# Refining a Minibinder Against the Copper Chaperone PCu(A)C

The target is the copper chaperone PCu(A)C from Pseudomonadota.

Target sequence: MGRNTGWLLALLLAASAGAMAKNGGVRVENAWTRAVPAVAPVAGGFLTVVNDGGSADRLLRIETDAAQRVEIHQMRNDGGVMRMRALPDGVAVPAHGRVEFKPGGYHLMLIQPKRALAEGGRFDATLVFQRAGRVKATFEVRGMGAGG

Starting binder sequence, the first baseline: MEYEIIVKKLPDGRLRVLVRLPDGRLVEAQPFSSSSNPPVLQFVARDENNRIILIEFDVADVKR

This is the structural model for those sequences.
Amino acid sequence: MGRNTGWLLALLLAASAGAMAKNGGVRVENAWTRAVPAVAPVAGGFLTVVNDGGSADRLLRIETDAAQRVEIHQMRNDGGVMRMRALPDGVAVPAHGRVEFKPGGYHLMLIQPKRALAEGGRFDATLVFQRAGRVKATFEVRGMGAGG
Amino acid sequence: MEYEIIVKKLPDGRLRVLVRLPDGRLVEAQPFSSSSNPPVLQFVARDENNRIILIEFDVADVKR
Repeated sequence: MGRNTGWLLALLLAASAGAMAKNGGVRVENAWTRAVPAVAPVAGGFLTVVNDGGSADRLLRIETDAAQRVEIHQMRNDGGVMRMRALPDGVAVPAHGRVEFKPGGYHLMLIQPKRALAEGGRFDATLVFQRAGRVKATFEVRGMGAGG
Repeated sequence: MEYEIIVKKLPDGRLRVLVRLPDGRLVEAQPFSSSSNPPVLQFVARDENNRIILIEFDVADVKR
């Protein structure tokens, strides 16, 4: 008749809940699109990526249920000639830097929206970074020219 | 694929936007932003495969 009473330490390893939010200091600001009707073939998207971290990163792609796909594009002025290209390899984001998506530069094309994007609406997206991983952002839908 | 965007400012201040497609054709992109004094100008063209080409300008960049 032997009973062993084991003292057990509960250890919670709080492997610290907040630690898994390690995105390297990468965050998304001011994400928005212009309103479009449901039949629109494309909507333009804009945002700023801020990398407060000490390692460079790369925005690889954006995922959302609001459109069939999101493409990253760049327009640039090359010696007085304006050119536009898709960036299938994404966009580099320097350590301690920021990248602004705006007309005339980097921008998103939301290809084949799955529904109307109505002014005042919002939708969620996930930006996928090479080092920071998945970073969520909420896009605000703004009117055509109203406060843009 | 890379498109050449040709922007002409007309005498009345409007923009004319042309897109040189990979096959060499020039197509005119049509404006579709309608609000007075919008912060962003938008133009749309279609390529040889009928894909949408969206070109947008920040109004502040055009005025420089």

All structures here are computed models, and each variant's effect on binding was judged in silico from a model's confidence in the interface, not measured.

## 1. P39A and I52Q

This variant carried two edits: P39A in a binder loop and I52Q on the binder's strand 5. Predicted affinity was lower than the baseline's, so neither edit was kept. In the baseline, P39 lay against the target's G145, while I52 covered the target's P41 and V42. The variant's modelled pose was too uncertain to show what replaced those contacts. Q52 would put a polar side chain against a greasy patch, which may have hurt, but the two edits were not tested apart.

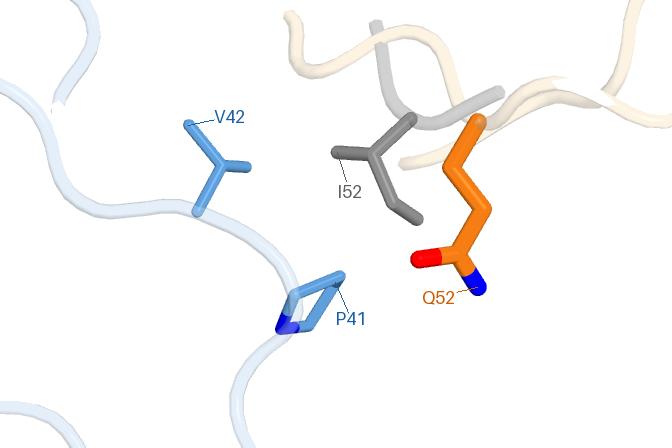
Close-up of I52Q, with the old side chain in gray, the new one in orange and the target's P41 and V42 in blue. Each close-up shows one of several predicted models, with close polar atoms joined by dashes; a bond that most other predictions lack is treated as absent in the text.

## 2. F32L and P38R

Both edits, F32L and P38R, fell in binder loops. The predicted effect was positive, and both were carried into the new baseline. F32 had made no lasting contact with the target, whereas L32 settled against the target's P41, a match of two nonpolar side chains. R38, like P38 before it, touched nothing steadily. Elsewhere, the binder's L41 now rested on the target's R34 and G145, and the side chain of E56 hydrogen-bonded to the backbone of the target's G44, while V40 lost its contact with R34. The contacts point towards L32, but the pair was only tested together.

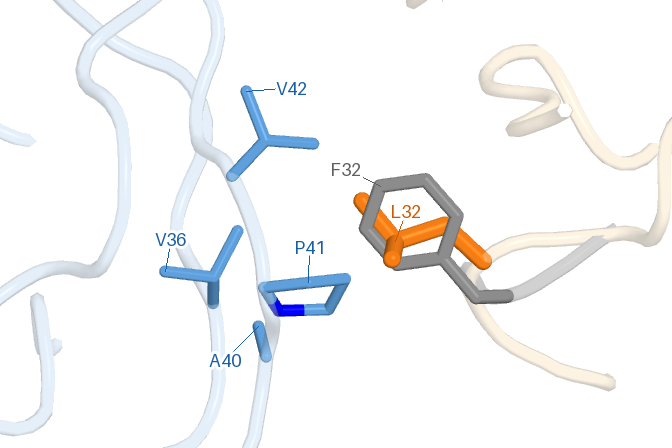
Close-up of F32L, with the old binder laid onto the new pose, near the target's V36, A40, P41 and V42.

## 3. E2Q and L41E

E2Q changed a loop residue near the binder's start, and L41E a residue in a later loop. Predicted affinity was far lower, and the baseline stood. E2 had formed a salt bridge with the target's R76 while lying along R83 and R85. Q2 still lay along those two arginines, but without a charge it could not keep the salt bridge. At the other site, L41 had covered the target's R34 and G145, and E41 held no steady contact at all, despite the positive charge nearby. Two further hydrogen bonds vanished: E56 to G44, and the backbone of F57 to R34. Losing a charge pair and a greasy contact together may explain the size of the drop, though not each edit's share.

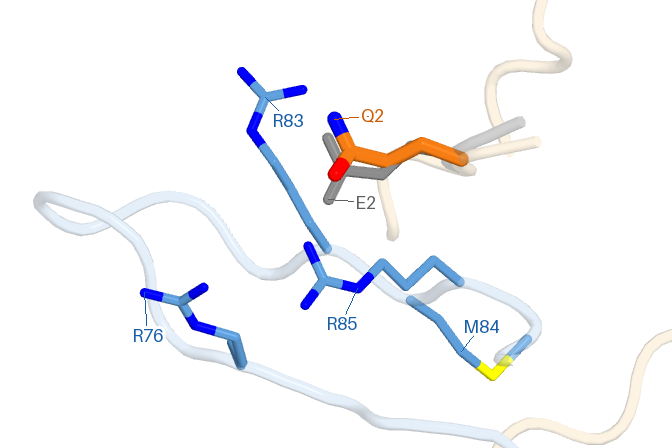
Close-up of E2Q near the target's R76, R83, M84 and R85.

## 4. M1F and E4P

M1F altered the binder's first residue, and E4P placed a proline in its strand 1. Predicted affinity was lower, and both edits were dropped. Residue 1 had only marginal contact with the target's M84, R85 and A86, and the larger phenylalanine did no better. E4 had rested on the target's V81; P4 made only glancing contact with V81, M82 and R83. Nearby, the binder's I5 gained contact with R83, but V7 lost M82. Proline is often a poor fit within a strand, which may have contributed, but M1F was changed at the same time.

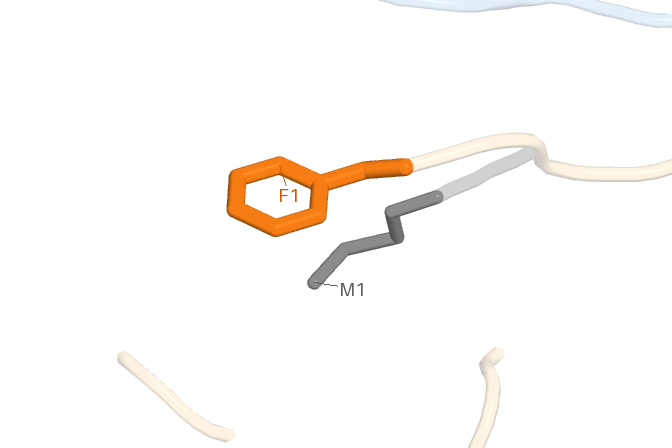
Close-up of M1F, where no target residue is close enough to be drawn.

## 5. D61M

D61M replaced an acid in a loop near the binder's end with a long, nonpolar side chain. Predicted affinity was essentially unchanged, so the baseline kept D61. The aspartate had no steady partner, while M61 reached the target's M82. That is a plausible greasy pairing, yet the added contact brought no predicted gain.

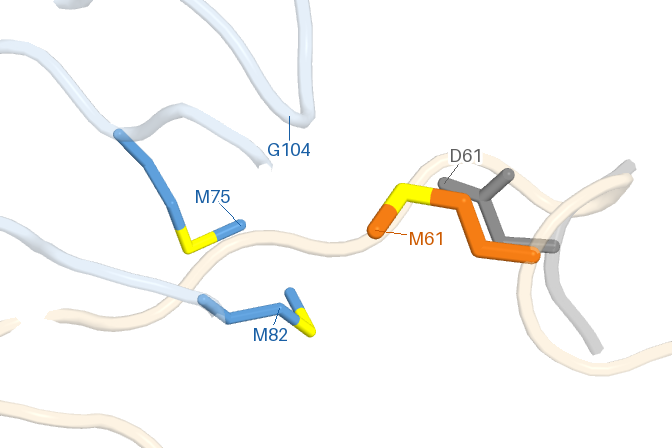
Close-up of D61M near the target's M75, M82 and G104.

## 6. S33H

S33H put a larger, ring-bearing side chain in the loop next to L32. The predicted effect was neutral, and S33 stayed. The serine had only grazed the target's M144; the histidine rested firmly against it. Filling more space here was evidently not enough, by itself, to shift the prediction.

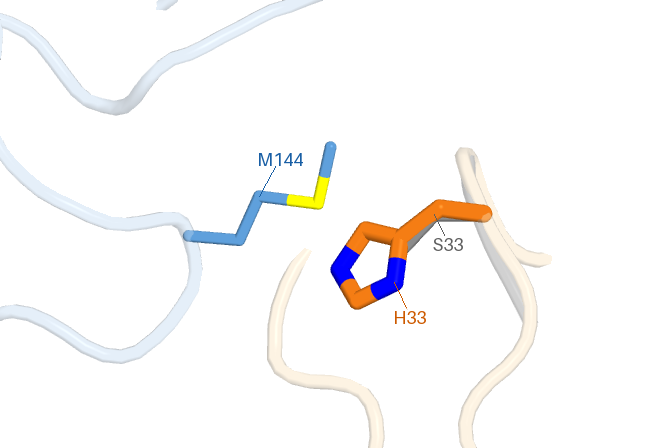
Close-up of S33H near the target's M144.

## 7. E56P

E56P exchanged a charged residue on the binder's strand 5 for a rigid, nonpolar one. Predicted affinity was higher, and P56 joined the baseline. On paper, E56 looked well employed: it had a salt bridge with the target's R34, a side-chain hydrogen bond to the backbone of G44, and contact with F46 and P103. P56 gave up the polar links and the P103 contact, but kept F46, added H107 and preserved the backbone pairing with G104. The binder's I52 also lost M109. Counting contacts would not have predicted this gain; perhaps a nonpolar residue simply suits the neighborhood of F46 better than a charged one.

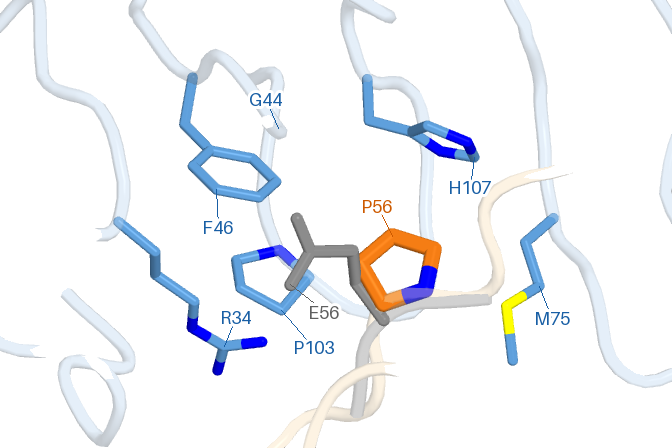
Close-up of E56P near the target's R34, G44, F46, M75, P103 and H107.

## 8. L41A

L41A trimmed the loop leucine to a small stub. Predicted affinity was about the same, and L41 was retained. In this baseline, L41 covered the target's R34 and G145 and also hydrogen-bonded to R34 through its backbone. A41 kept only slight contact with R34. Meanwhile the binder's V59 moved onto G145, which may have made up for part of the loss.

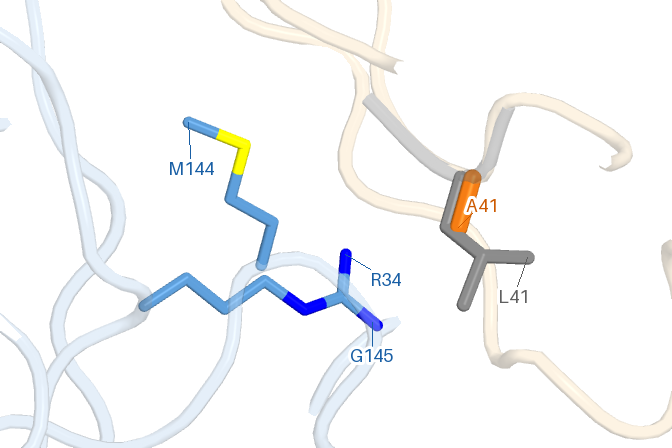
Close-up of L41A near the target's R34, M144 and G145.

## 9. S33V and L54F

S33V acted in the loop beside L32, and L54F in the middle of the binder's strand 5. The predicted effect was positive, and both edits entered the baseline. S33 had only brushed the target's M144, while V33 rested on both P37 and M144. L54 had touched V42 and M109; the broader F54 kept both and added A43, G44 and H107. The binder's L32 regained P41, and I52 regained M109. Greater nonpolar coverage is a reasonable explanation, but the pair was not separated.

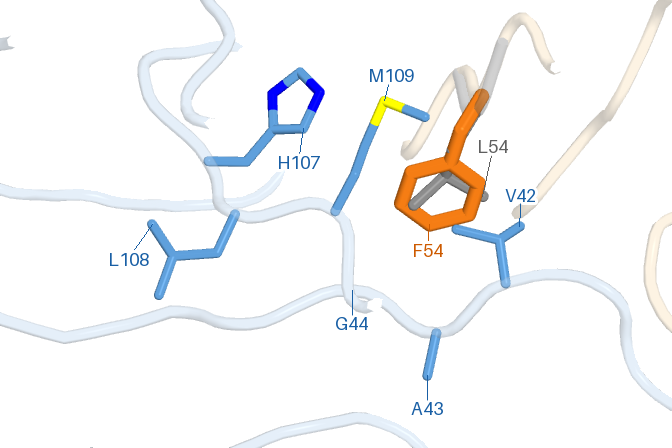
Close-up of L54F near the target's V42, A43, G44, H107, L108 and M109.

## 10. L41A

The same L41A edit was now made on the updated baseline. This time predicted affinity was lower, and L41 stayed. A41 formed a backbone hydrogen bond to the target's R34 but lost the leucine's coverage of R34 and G145. V59 again moved onto G145, and L32 gained V42, while the binder's D58 lost P103. The lost greasy surface may matter more in this context, although the contacts do not fully explain why the outcome differed from before.

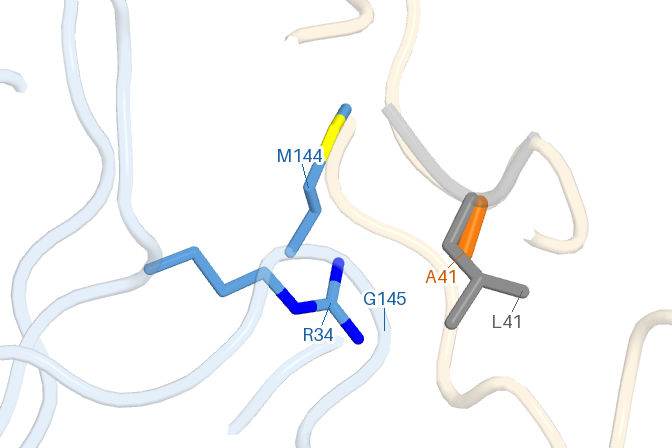
Close-up of L41A in the updated baseline, near the target's R34, M144 and G145.

## 11. K8R and F57V

K8R swapped one positive residue for another on strand 1, and F57V shortened an aromatic residue in the loop after strand 5. Predicted affinity was lower, and neither edit was kept. Residue 8 had no steady target contact in either form. V57 kept the backbone hydrogen bond to the target's R34 but lost F57's contact with M75. The loop contacts also loosened: L32 left P41, and V33 left P37 and M144. New hydrogen bonds, from the backbone of L41 to R34 and from the side chain of Q42 to the backbone of A35, did not offset this in the prediction. Valine's smaller size could account for the lost M75 contact.

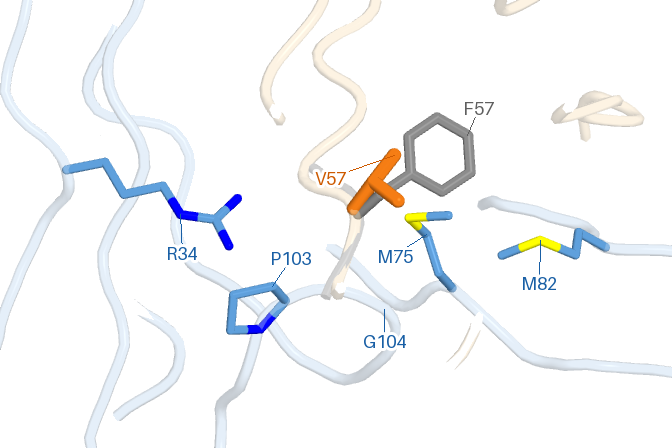
Close-up of F57V, made alongside K8R, near the target's R34, M75, M82, P103 and G104.

## 12. E2Y and E4S

E2Y and E4S removed two acids near the start of the binder. The predicted effect was negative, and the baseline kept both glutamates. Y2 still rested on the target's R83 but lost R85 and the salt bridge with R76. S4 only skimmed V81, M82 and R83, where E4 had rested steadily on V81. The binder's P56 also lost P103. An uncharged side chain cannot replace an acid's pairing with arginine, a likely part of the penalty.

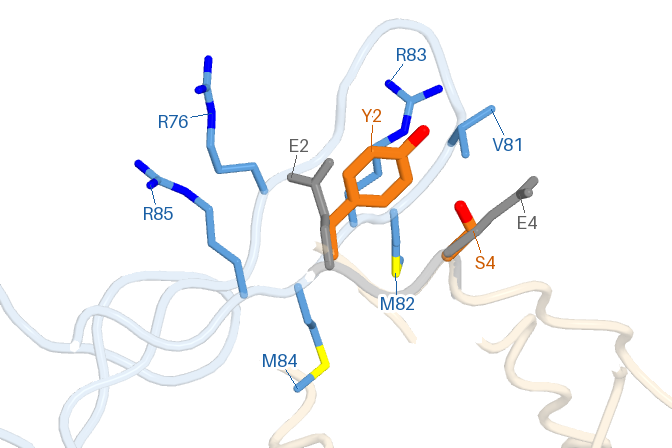
Close-up of E2Y and E4S near the target's R76, V81, M82, R83, M84 and R85.

## 13. S36P

S36P introduced a proline into the binder's serine-rich loop. Predicted affinity barely moved, and S36 remained. Neither residue made a steady target contact, in keeping with the flat result.

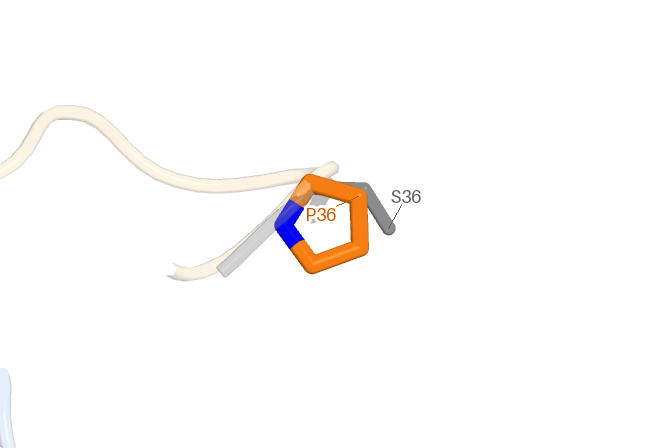
Close-up of S36P, where no target residue is close enough to be drawn.

## 14. F57V

Here F57V was tested without K8R. Predicted affinity was again lower, and F57 stayed. As before, the backbone hydrogen bond to the target's R34 survived, the M75 contact disappeared, and L32 and V33 lost their partners P41, P37 and M144. S34 gained M144, and the backbone of L41 gained a hydrogen bond to R34. The shorter side chain is therefore enough to give a predicted loss without any change at position 8.

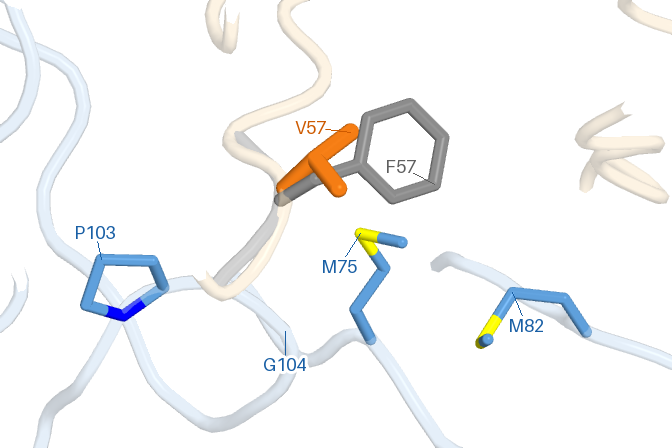
Close-up of F57V alone, near the target's M75, M82, P103 and G104.

## 15. L41S

L41S placed a small polar side chain in the loop position facing the target's R34. The predicted effect was negative, and L41 was kept. S41 hydrogen-bonded to R34 but gave up the leucine's coverage of R34 and G145. The backbone hydrogen bond from F57 to R34 and the contact between D58 and P103 also went. One polar link was apparently a poor trade for nonpolar coverage.

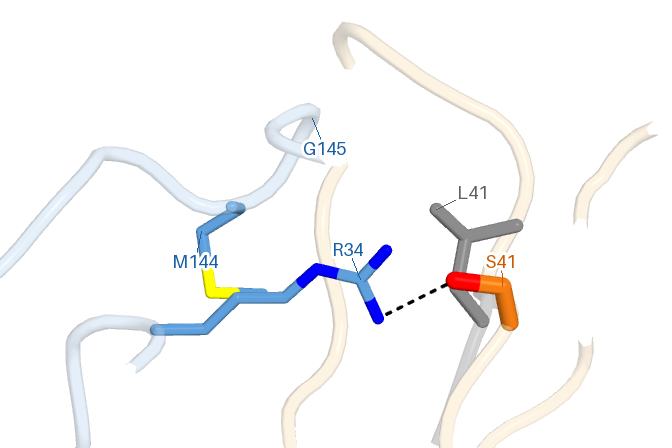
Close-up of L41S near the target's R34, M144 and G145.

## 16. K9R

K9R exchanged one positive residue for another on strand 1. Predicted affinity was about the same, and K9 stayed. Neither side chain held a steady target contact, and the charge was unchanged, so a flat result is unsurprising.

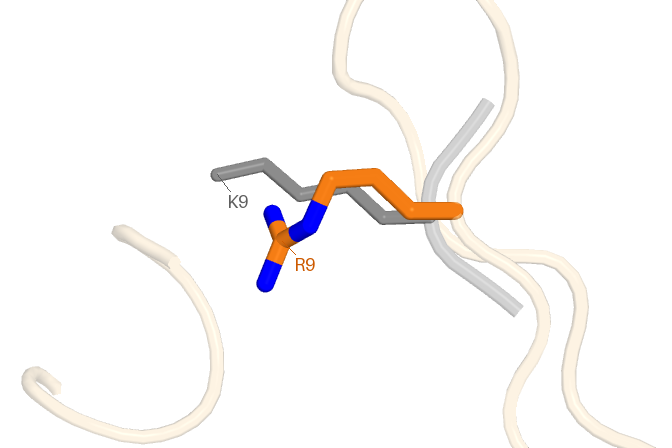
Close-up of K9R, where no target residue is close enough to be drawn.

## The best design

The best design was the variant from trial 9, which combines F32L, P38R, S33V, L54F and E56P. Its predicted affinity was far higher than the starting design's, and its modelled interface is confident.

Final binder sequence: MEYEIIVKKLPDGRLRVLVRLPDGRLVEAQPLVSSSNRPVLQFVARDENNRIIFIPFDVADVKR

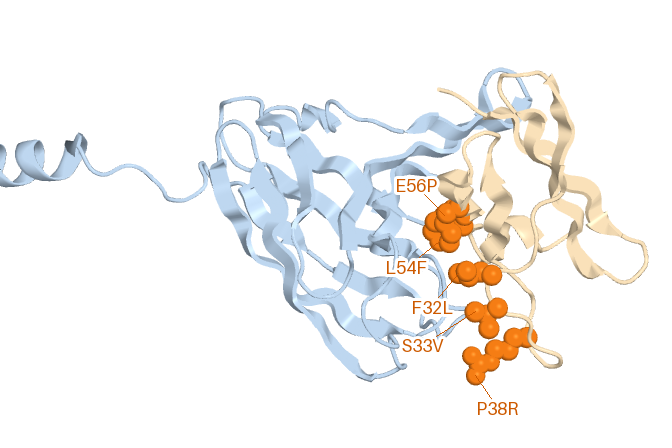
The whole final complex, with the target in pale blue, the binder in pale orange and the side chains that differ from the start as orange spheres.

## What this target wants from a binder

The predictions favor a mostly nonpolar surface with an acid at one edge. On strand 5, they favor a broad aromatic at 54, over the target's V42 to G44, H107 and M109, and proline at 56, beside F46. Isoleucine at 52 covers P41 and V42; its one polar replacement was in a losing pair.

In the loops, leucine at 41 is the best-tested choice: glutamate came with a large predicted loss in a double edit, serine lost alone, and alanine was neutral once and worse once. Phenylalanine at 57 is favored over valine, which lost both times. Leucine at 32 and valine at 33 came in with winning pairs, so their individual value is less certain.

At the edge, glutamate at 2 suits the target's R76, R83 and R85. Both uncharged replacements ranked worse, though always alongside another edit. Glutamate at 4 carries the same caution.

The predictions advise against removing the acid that faces the arginines, or shrinking the nonpolar side chains at 41 and 57. They also suggest that a new contact is no guarantee of a gain, as positions 33 and 61 showed, and that edits at positions without contact, such as 9 and 36, change little.